The binder covers a mixed surface on very short patch repair endonuclease, a bacterial DNA repair enzyme. Aromatic side chains lie alongside exposed backbone and several lysines and arginines. The starting design is a helical minibinder of 70 residues.

Target sequence: MADVVTPEQRSRMMSGIRGKGTKPEVLVRKALTGLGYRYRLHRRDLPGSPDIAMPGRRIAIFAQGCFWHMHAGCRFAKMPSTRPEFWHGKLSGNSARDRAVLADLTAMGWRVLWVWECAFRDLQTLSELPSLLQAWIESGEAFGEIAGPGSAVTREAG

Starting binder sequence: MQTPEEIEEGIDLLINVVLFGKDASLAKELAADVIAQSPEAQKPKLRELIEKYKDERSKDFIAELRELLQ

Predicted starting complex, target first:
């Protein structure tokens, strides 16, 4: 089944974005709850302190700010004109840390999912988030990314 | 005078600060840099954004952003 969430579940997610905004990890958590998955929050004992962990499935989920994690080719990863060298240095360190965290979690047998800021900022992608999460979780893949177009550009299948 | 593209970039970065800036100190630095490069005419829109997303951060964090925009 291509869409595993009810219209009511999708409507609630869209309302959260339209009305007041909601922290990205909360939106992921609500999608997981609505799908019936079990999870733990803020596992500091794991590399990178993932926002959400599913220990029974060895899944770590990170809500990734596109600027903070240098999302390649993304409009939301553009730097301010003020102090560009300072920001590049800070963000390059974050990018290196992300790769190290991914390697560490993978070596521990954990599956890693990055859900990018751009996915939350595109209404269509956000409405599909529960289905995208479930598809990846059930795929058994070691690593995945959920991203939006960053603008109105058509998404590619892969 | 800022171009439409530069205005959108400032808005996008400020939204990033509020919704994705997990390190509060560094998020405030980014907000300061965004505000410093923004013309006075844009600041009412930046204030509107902070109020729109105020429930996503602590009251203290939001108060600090408001001060940057005074």
């Amino acid at each position: 089944m291509a869409d595993v969430v009810t219209p009511e579940q999708r409507s609630r997610m869209m309302s959260g974005i339209r009305g007041k905004g909601t922290k990205p990890e909360v939106l992921v958590r609500k999608a997981l709850t609505g799908l019936g998955y079990r999870y733990r929050l803020h596992r500091r004992d794991l590399p990178g302190s993932p926002d959400i962990a599913m220990p029974g499935r060895r899944i770590a989920i990170f809500a990734q700010g596109c600027f903070w994690h240098m999302h390649a080719g993304c409009r939301f990863a553009k730097m301010p004109s003020t102090r560009p060298e300072f920001w590049h240095g800070k963000l390059s360190g974050n990018s290196a840390r992300d790769r190290a965290v991914l390697a560490d979690l993978t070596a521990m047998g954990w599956r890693v999912l990055w859900v990018w800021e751009c996915a939350f900022r595109d209404l269509q992608t956000l409405s599909e988030l529960p289905s995208l999460l479930q598809a990846w979780i059930e795929s058994g893949e070691a690593f995945g990314e959920i991203a939006g177009p960053g603008s109105a550009v058509t998404r590619e299948a892969g | 005078m800022q171009t439409p593209e530069e205005i959108e970039e400032g808005i996008d970065l400020l939204i990033n600060v509020v919704l994705f800036g997990k390190d509060a100190s560094l998020a405030k630095e980014l907000a300061a840099d965004v505000i410093a490069q923004s013309p006075e005419a844009q600041k009412p829109k930046l204030r509107e954004l902070i109020e729109k997303y105020k429930d996503e951060r602590s009251k203290d964090f939001i108060a600090e952003l408001r001060e940057l925009l005074q």

Every structure, gain, loss and neutral effect described here is a computational estimate, not a measurement. Each round mutates the best binder so far, called the baseline.

## Round 1: Position 21

When introduced into this binder, p.Gly21Val is predicted to impair binding. This loop residue only grazes target Trp68 in either form, but neighboring binder Phe20 loses its backbone hydrogen bond to that tryptophan. Valine may restrict a turn that glycine makes easily.

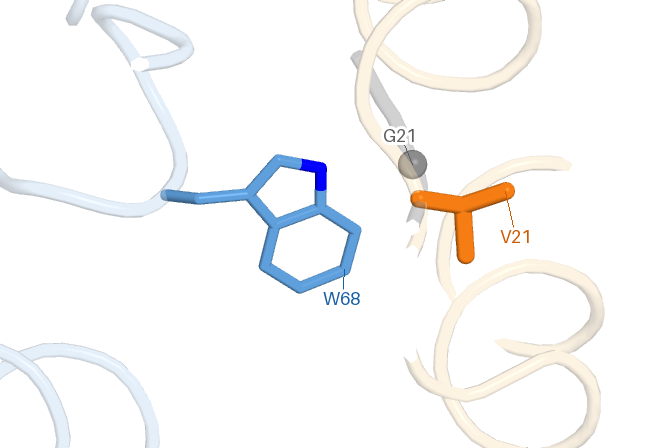
The p.Gly21Val site beside target Trp68, with the old residue gray, the new one orange and the target blue. Throughout, dashed lines are the polar contacts of just the one model drawn; the text counts only contacts that most of the models share.

## Round 2: Positions 12, 13 and 26

For p.Asp12Asn, p.Leu13Phe and p.Leu26Phe together, predicted binding is far lower. In baseline helix 1, Asp12 forms salt bridges with target Arg75 and Arg121, and Leu13 rests against target Phe67 and Pro80. Leu26 in helix 2 meets target Trp68, Trp87 and Lys90. The variant cannot be placed reliably, so lost charge and added bulk are only possible causes.

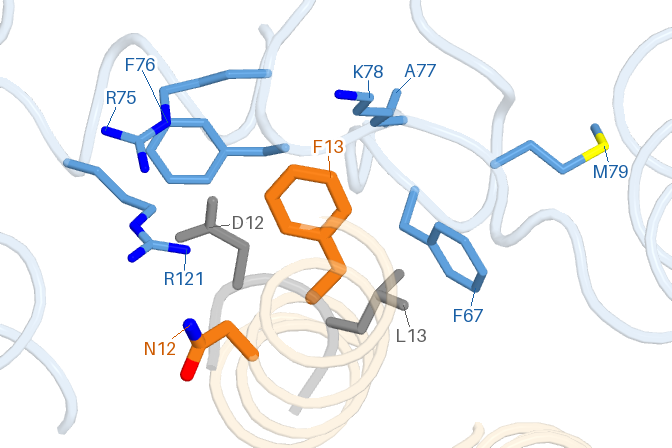
Mutations p.Leu13Phe and p.Asp12Asn among target residues including Phe67, Arg75, Phe76 and Arg121.

## Round 3: Positions 8, 56 and 57

The p.Glu8Ile, p.Glu56Lys, p.Arg57His variant is modelled as a weaker binder than the baseline. In helix 3, Glu56 hydrogen bonds to the backbone of target Thr22 and Lys23. Lysine loses those bonds and brings positive charge near target Lys23, which may be unfavorable. Binder positions 8 and 57 make little or no contact, but their mutations could also contribute.

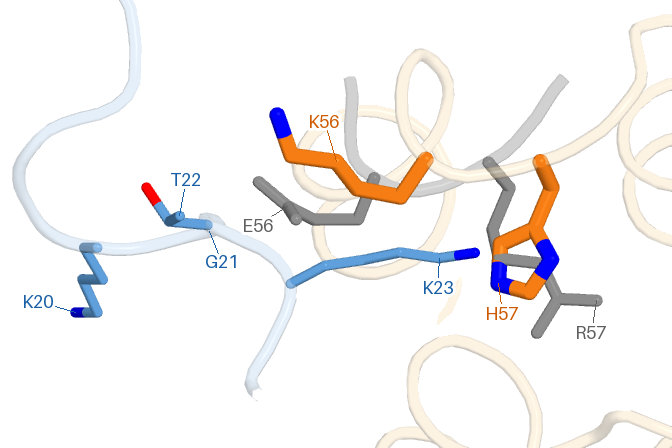
Mutations p.Glu56Lys and p.Arg57His with target Lys20 through Lys23.

## Round 4: Positions 16, 20 and 56

The variant carrying p.Asn16Glu, p.Phe20Arg and p.Glu56Asp is expected to bind much less tightly. In baseline helix 1, Asn16 hydrogen bonds to target Trp68 and Glu117, while Phe20 nestles among target Pro24, Gln64, Gly65 and Glu117. Burying charges there could be costly, but no dependable model of the complex emerges.

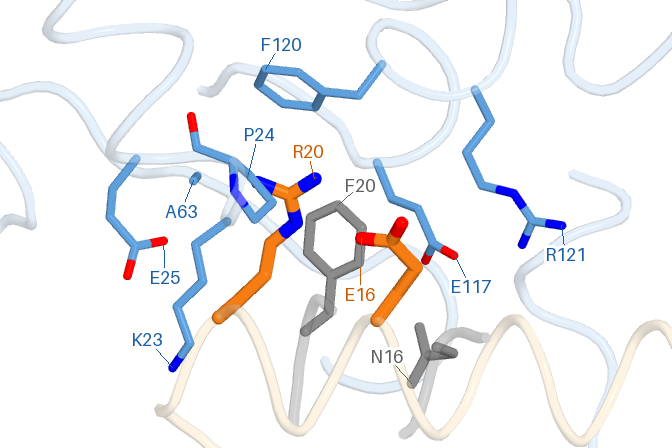
Mutations p.Phe20Arg and p.Asn16Glu laid onto the earlier pose, with target residues including Pro24, Ala63 and Glu117.

## Round 5: Position 20

With p.Phe20Arg alone, the binder is a far weaker predicted hit than the baseline. Its placement is again uncertain, so this mutation could suffice to explain round 4. The site probably prefers a nonpolar ring to a charged group that must shed water.

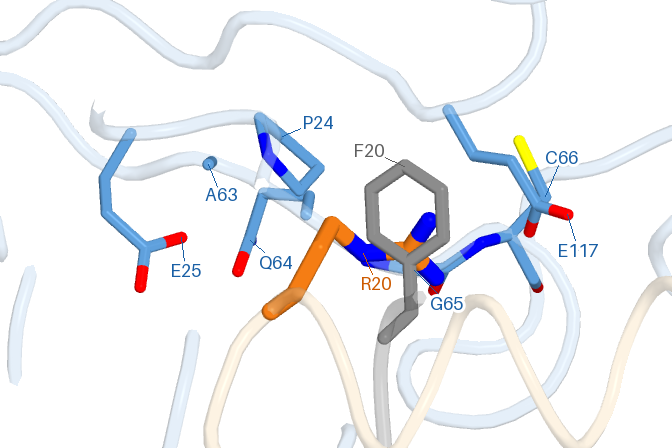
Mutation p.Phe20Arg laid onto the earlier pose, near target Pro24, Gln64, Gly65 and Glu117.

## Round 6: Position 16

In silico, p.Asn16Ser should raise affinity. Serine keeps the hydrogen bonds to target Trp68 and Glu117, and its backbone gains one to Trp68 as binder Phe20 loses its own. The shorter side chain may let helix 1 settle more comfortably. This variant becomes the baseline.

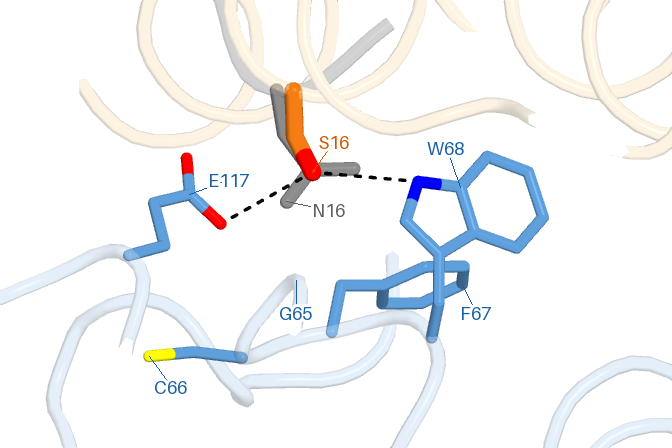
Mutation p.Asn16Ser with target Gly65 through Trp68 and Glu117.

## Round 7: Positions 11, 16 and 52

Introduced together, p.Ile11Lys, p.Ser16Gln and p.Lys52Arg are predicted to impair binding severely. Binder Gln16 reaches target Phe67 and Glu117 but no longer bonds to Trp68. The binder shifts, and its Asp12 loses both salt bridges. Since binder Lys11 and Arg52 make no lasting contact, glutamine's extra length is the likeliest cause.

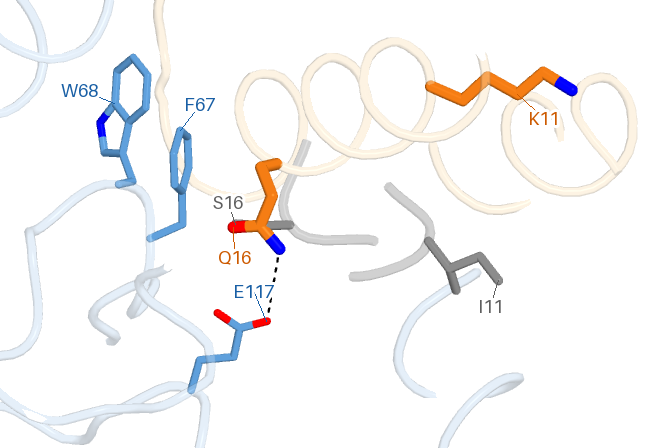
Mutations p.Ser16Gln and p.Ile11Lys with target Phe67, Trp68 and Glu117.

## Round 8: Position 56

For p.Glu56Asp, computed binding is about steady. The shorter acid still touches target Thr22 and Lys23 and bonds to the Lys23 backbone. The lost bond to target Thr22 and contact with Gly21 appear dispensable. The baseline keeps glutamate.

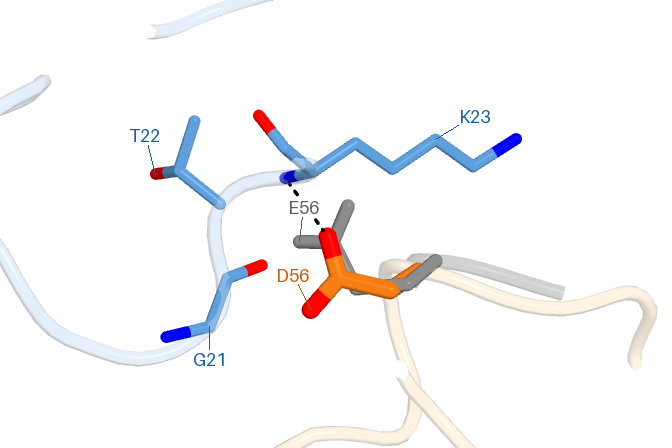
Mutation p.Glu56Asp beside target Gly21, Thr22 and Lys23.

## Round 9: Positions 11 and 37

The p.Ile11Arg, p.Gln37Glu variant is a stronger predicted binder than the baseline. In helix 2, Gln37 already hydrogen bonds to target Ser81 and Thr82. Glutamate engages the backbone of both and lies against target Pro80 and Ser81, plausibly because a carboxylate suits backbone NH groups. Binder Arg11 has no persistent contact, though its contribution is not tested separately. Both mutations carry forward.

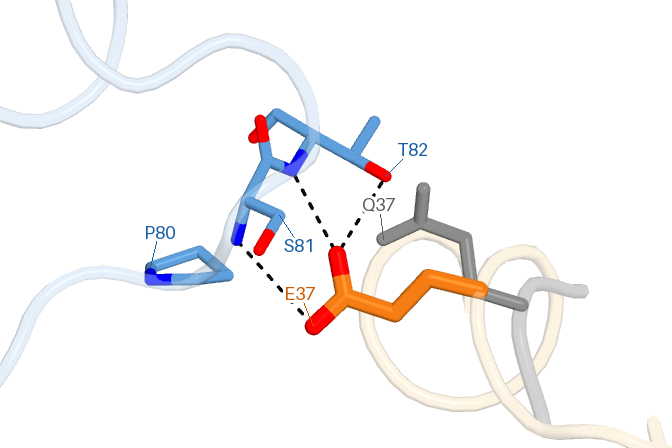
Mutation p.Gln37Glu beside target Pro80, Ser81 and Thr82.

## Round 10: Positions 45, 52 and 59

The variant with p.Lys45Tyr, p.Lys52Ala and p.Lys59Glu is expected to bind more tightly. The original lysines make little or no contact. In helix 3, Tyr45 now brushes target Ser11, Ala52 forms a backbone-to-backbone hydrogen bond with target Gly21, and Tyr53 gains contact with target Thr22. Glu59 in helix 4 has no regular partner. Shedding positive charge may also help against this basic surface. All three mutations join the baseline.

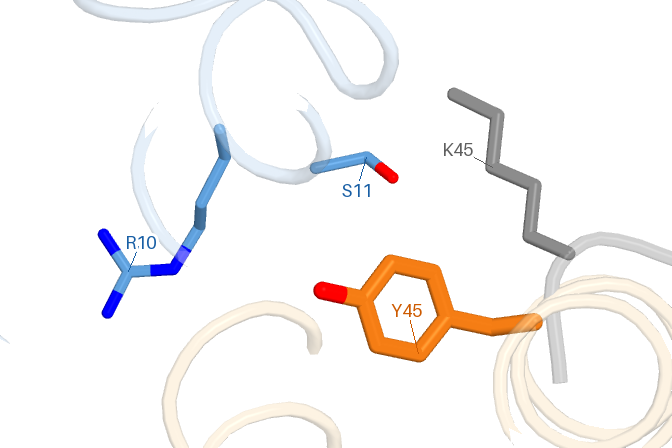
Mutation p.Lys45Tyr near target Arg10 and Ser11, with the old binder laid onto the new pose.

## Round 11: Position 26

With p.Leu26Ile, the binder is a comparable hit in the prediction. Either isomer covers target Trp68, Trp87 and Lys90, suggesting some freedom in hydrophobic shape. Binder Glu29 gains contact with target Phe86, while binder Ala27 loses contact with target Trp68. Leucine stays.

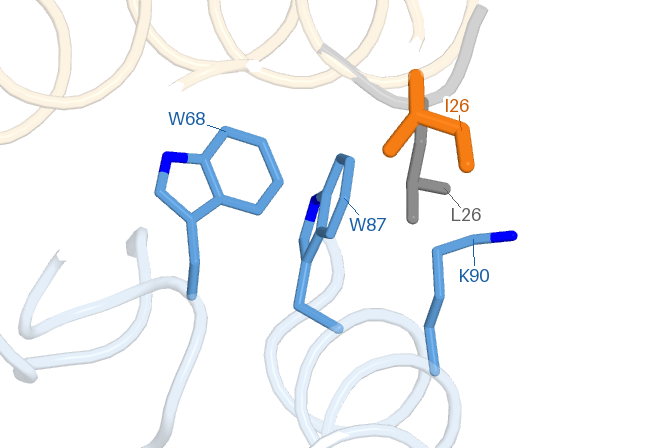
Mutation p.Leu26Ile with target Trp68, Trp87 and Lys90.

## Round 12: Position 17

In silico, p.Val17Met should lower affinity sharply. Both side chains at this helix 1 position only skim target Trp68, so the contacts do not explain the loss.

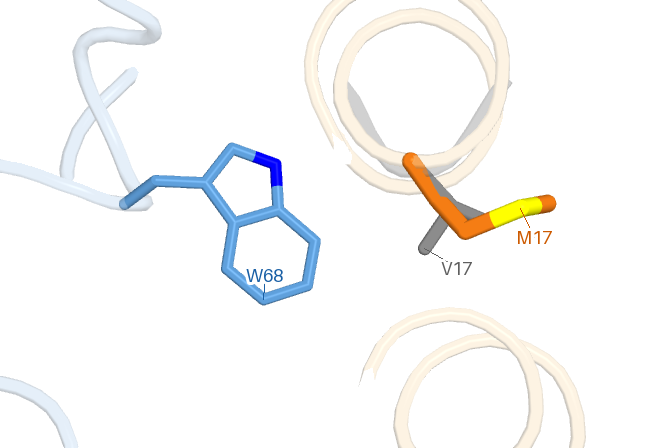
Mutation p.Val17Met beside target Trp68.

## Round 13: Positions 13 and 29

When introduced together, p.Leu13Ser and p.Glu29Leu greatly impair modelled binding. Serine gives up leucine's contacts with target Phe67 and Pro80. In helix 2, Leu29 touches target Phe86 and Trp87 but cannot keep glutamate's salt bridge to target Arg83. The binder shifts, and either loss could be responsible.

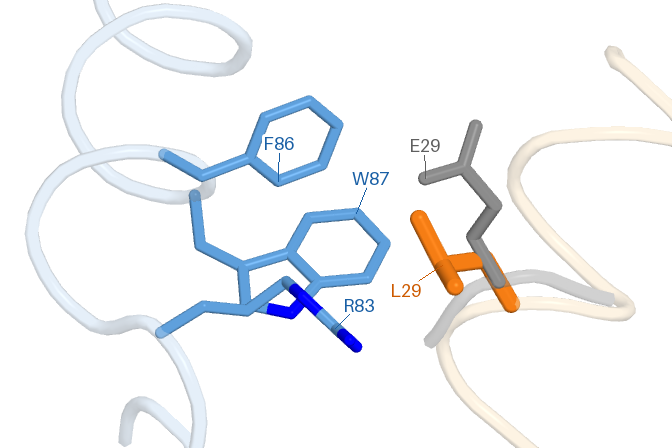
Mutation p.Glu29Leu with target Arg83, Phe86 and Trp87.

## Round 14: Positions 53 and 56

For p.Tyr53Leu with p.Glu56Ile, predicted binding is essentially unchanged. In helix 3, Leu53 keeps contact with target Gly21 and trades Thr22 for Ile17. Binder Ile56 stays against target Thr22 and Lys23 without glutamate's hydrogen bonds, so nonpolar contact may suffice here. Neither mutation is retained.

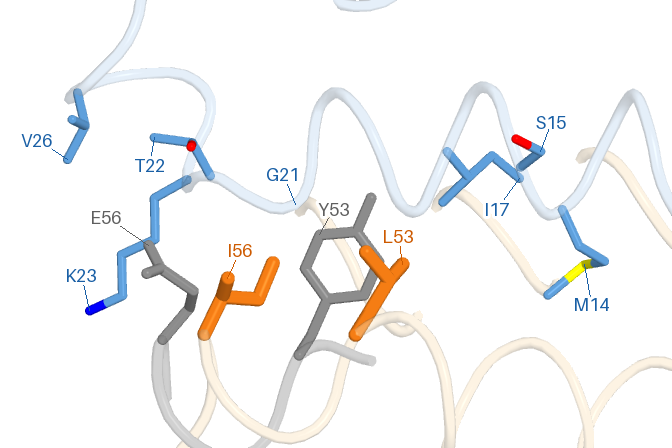
Mutations p.Glu56Ile and p.Tyr53Leu with target residues including Ile17, Gly21, Thr22 and Lys23.

## Round 15: Positions 33 and 56

The p.Asp33Arg, p.Glu56Asp variant is computed to be a much weaker binder. In helix 2, Asp33 forms a salt bridge with target Arg83 and a hydrogen bond with target Trp87. Arginine loses both and sets like charges side by side, and the binder shifts. Binder Asp56 retains only contact with target Lys23, but that mutation is tolerated in round 8, making the charge reversal the probable cause.

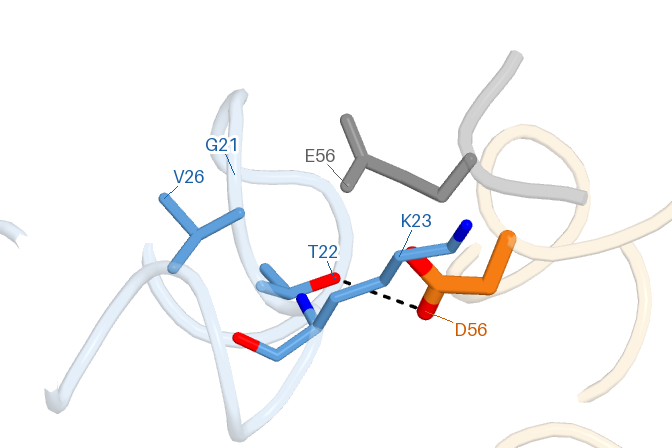
Mutation p.Glu56Asp with target Gly21, Thr22, Lys23 and Val26.

## Round 16: Position 45

The p.Tyr45Lys variant is expected to bind less tightly than the baseline. The faint contact with target Ser11 disappears, the binder moves, and its Tyr53 leaves target Thr22. This reversion isolates one mutation from round 10 and supports tyrosine over lysine, perhaps through charge or helix positioning more than direct contact.

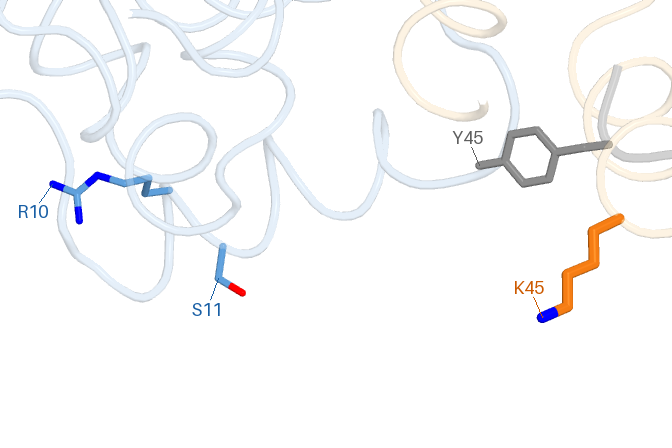
Mutation p.Tyr45Lys near target Arg10 and Ser11.

## The resulting design

The best design is the baseline from round 10, with predicted binding far better than at the start. It carries p.Ile11Arg, p.Asn16Ser, p.Gln37Glu, p.Lys45Tyr, p.Lys52Ala and p.Lys59Glu.

Final binder sequence: MQTPEEIEEGRDLLISVVLFGKDASLAKELAADVIAESPEAQKPYLRELIEAYKDERSEDFIAELRELLQ

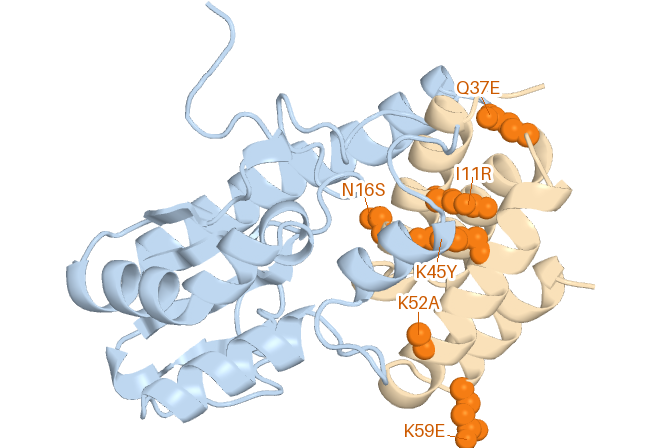
The whole final complex, with the target pale blue, the binder pale orange and side chains that differ from the start as orange spheres.

The predictions favor a nonpolar center, with binder Leu13, Leu26 and Leu30 covering target Phe67, Trp68, Pro80 and Trp87, and binder Phe20 seated by target Pro24 and Gly65. At binder position 16, they prefer a small polar serine that links target Trp68 and Glu117.

Around this center they favor acids on the binder: Asp12 facing target Arg121, Glu29 and Asp33 facing target Arg83, and Glu37 at the backbone of target Ser81 and Thr82. In helix 3, tyrosine is preferred to lysine at position 45, while positions 53 and 56 allow some variation.

The changes to avoid, on these predictions, are arginine at binder position 20 and added bulk at Val17 or Gly21. Combined mutations also argue, less conclusively, against a long side chain at 16, replacing Leu13, and removing or reversing the charges that face the target's arginines.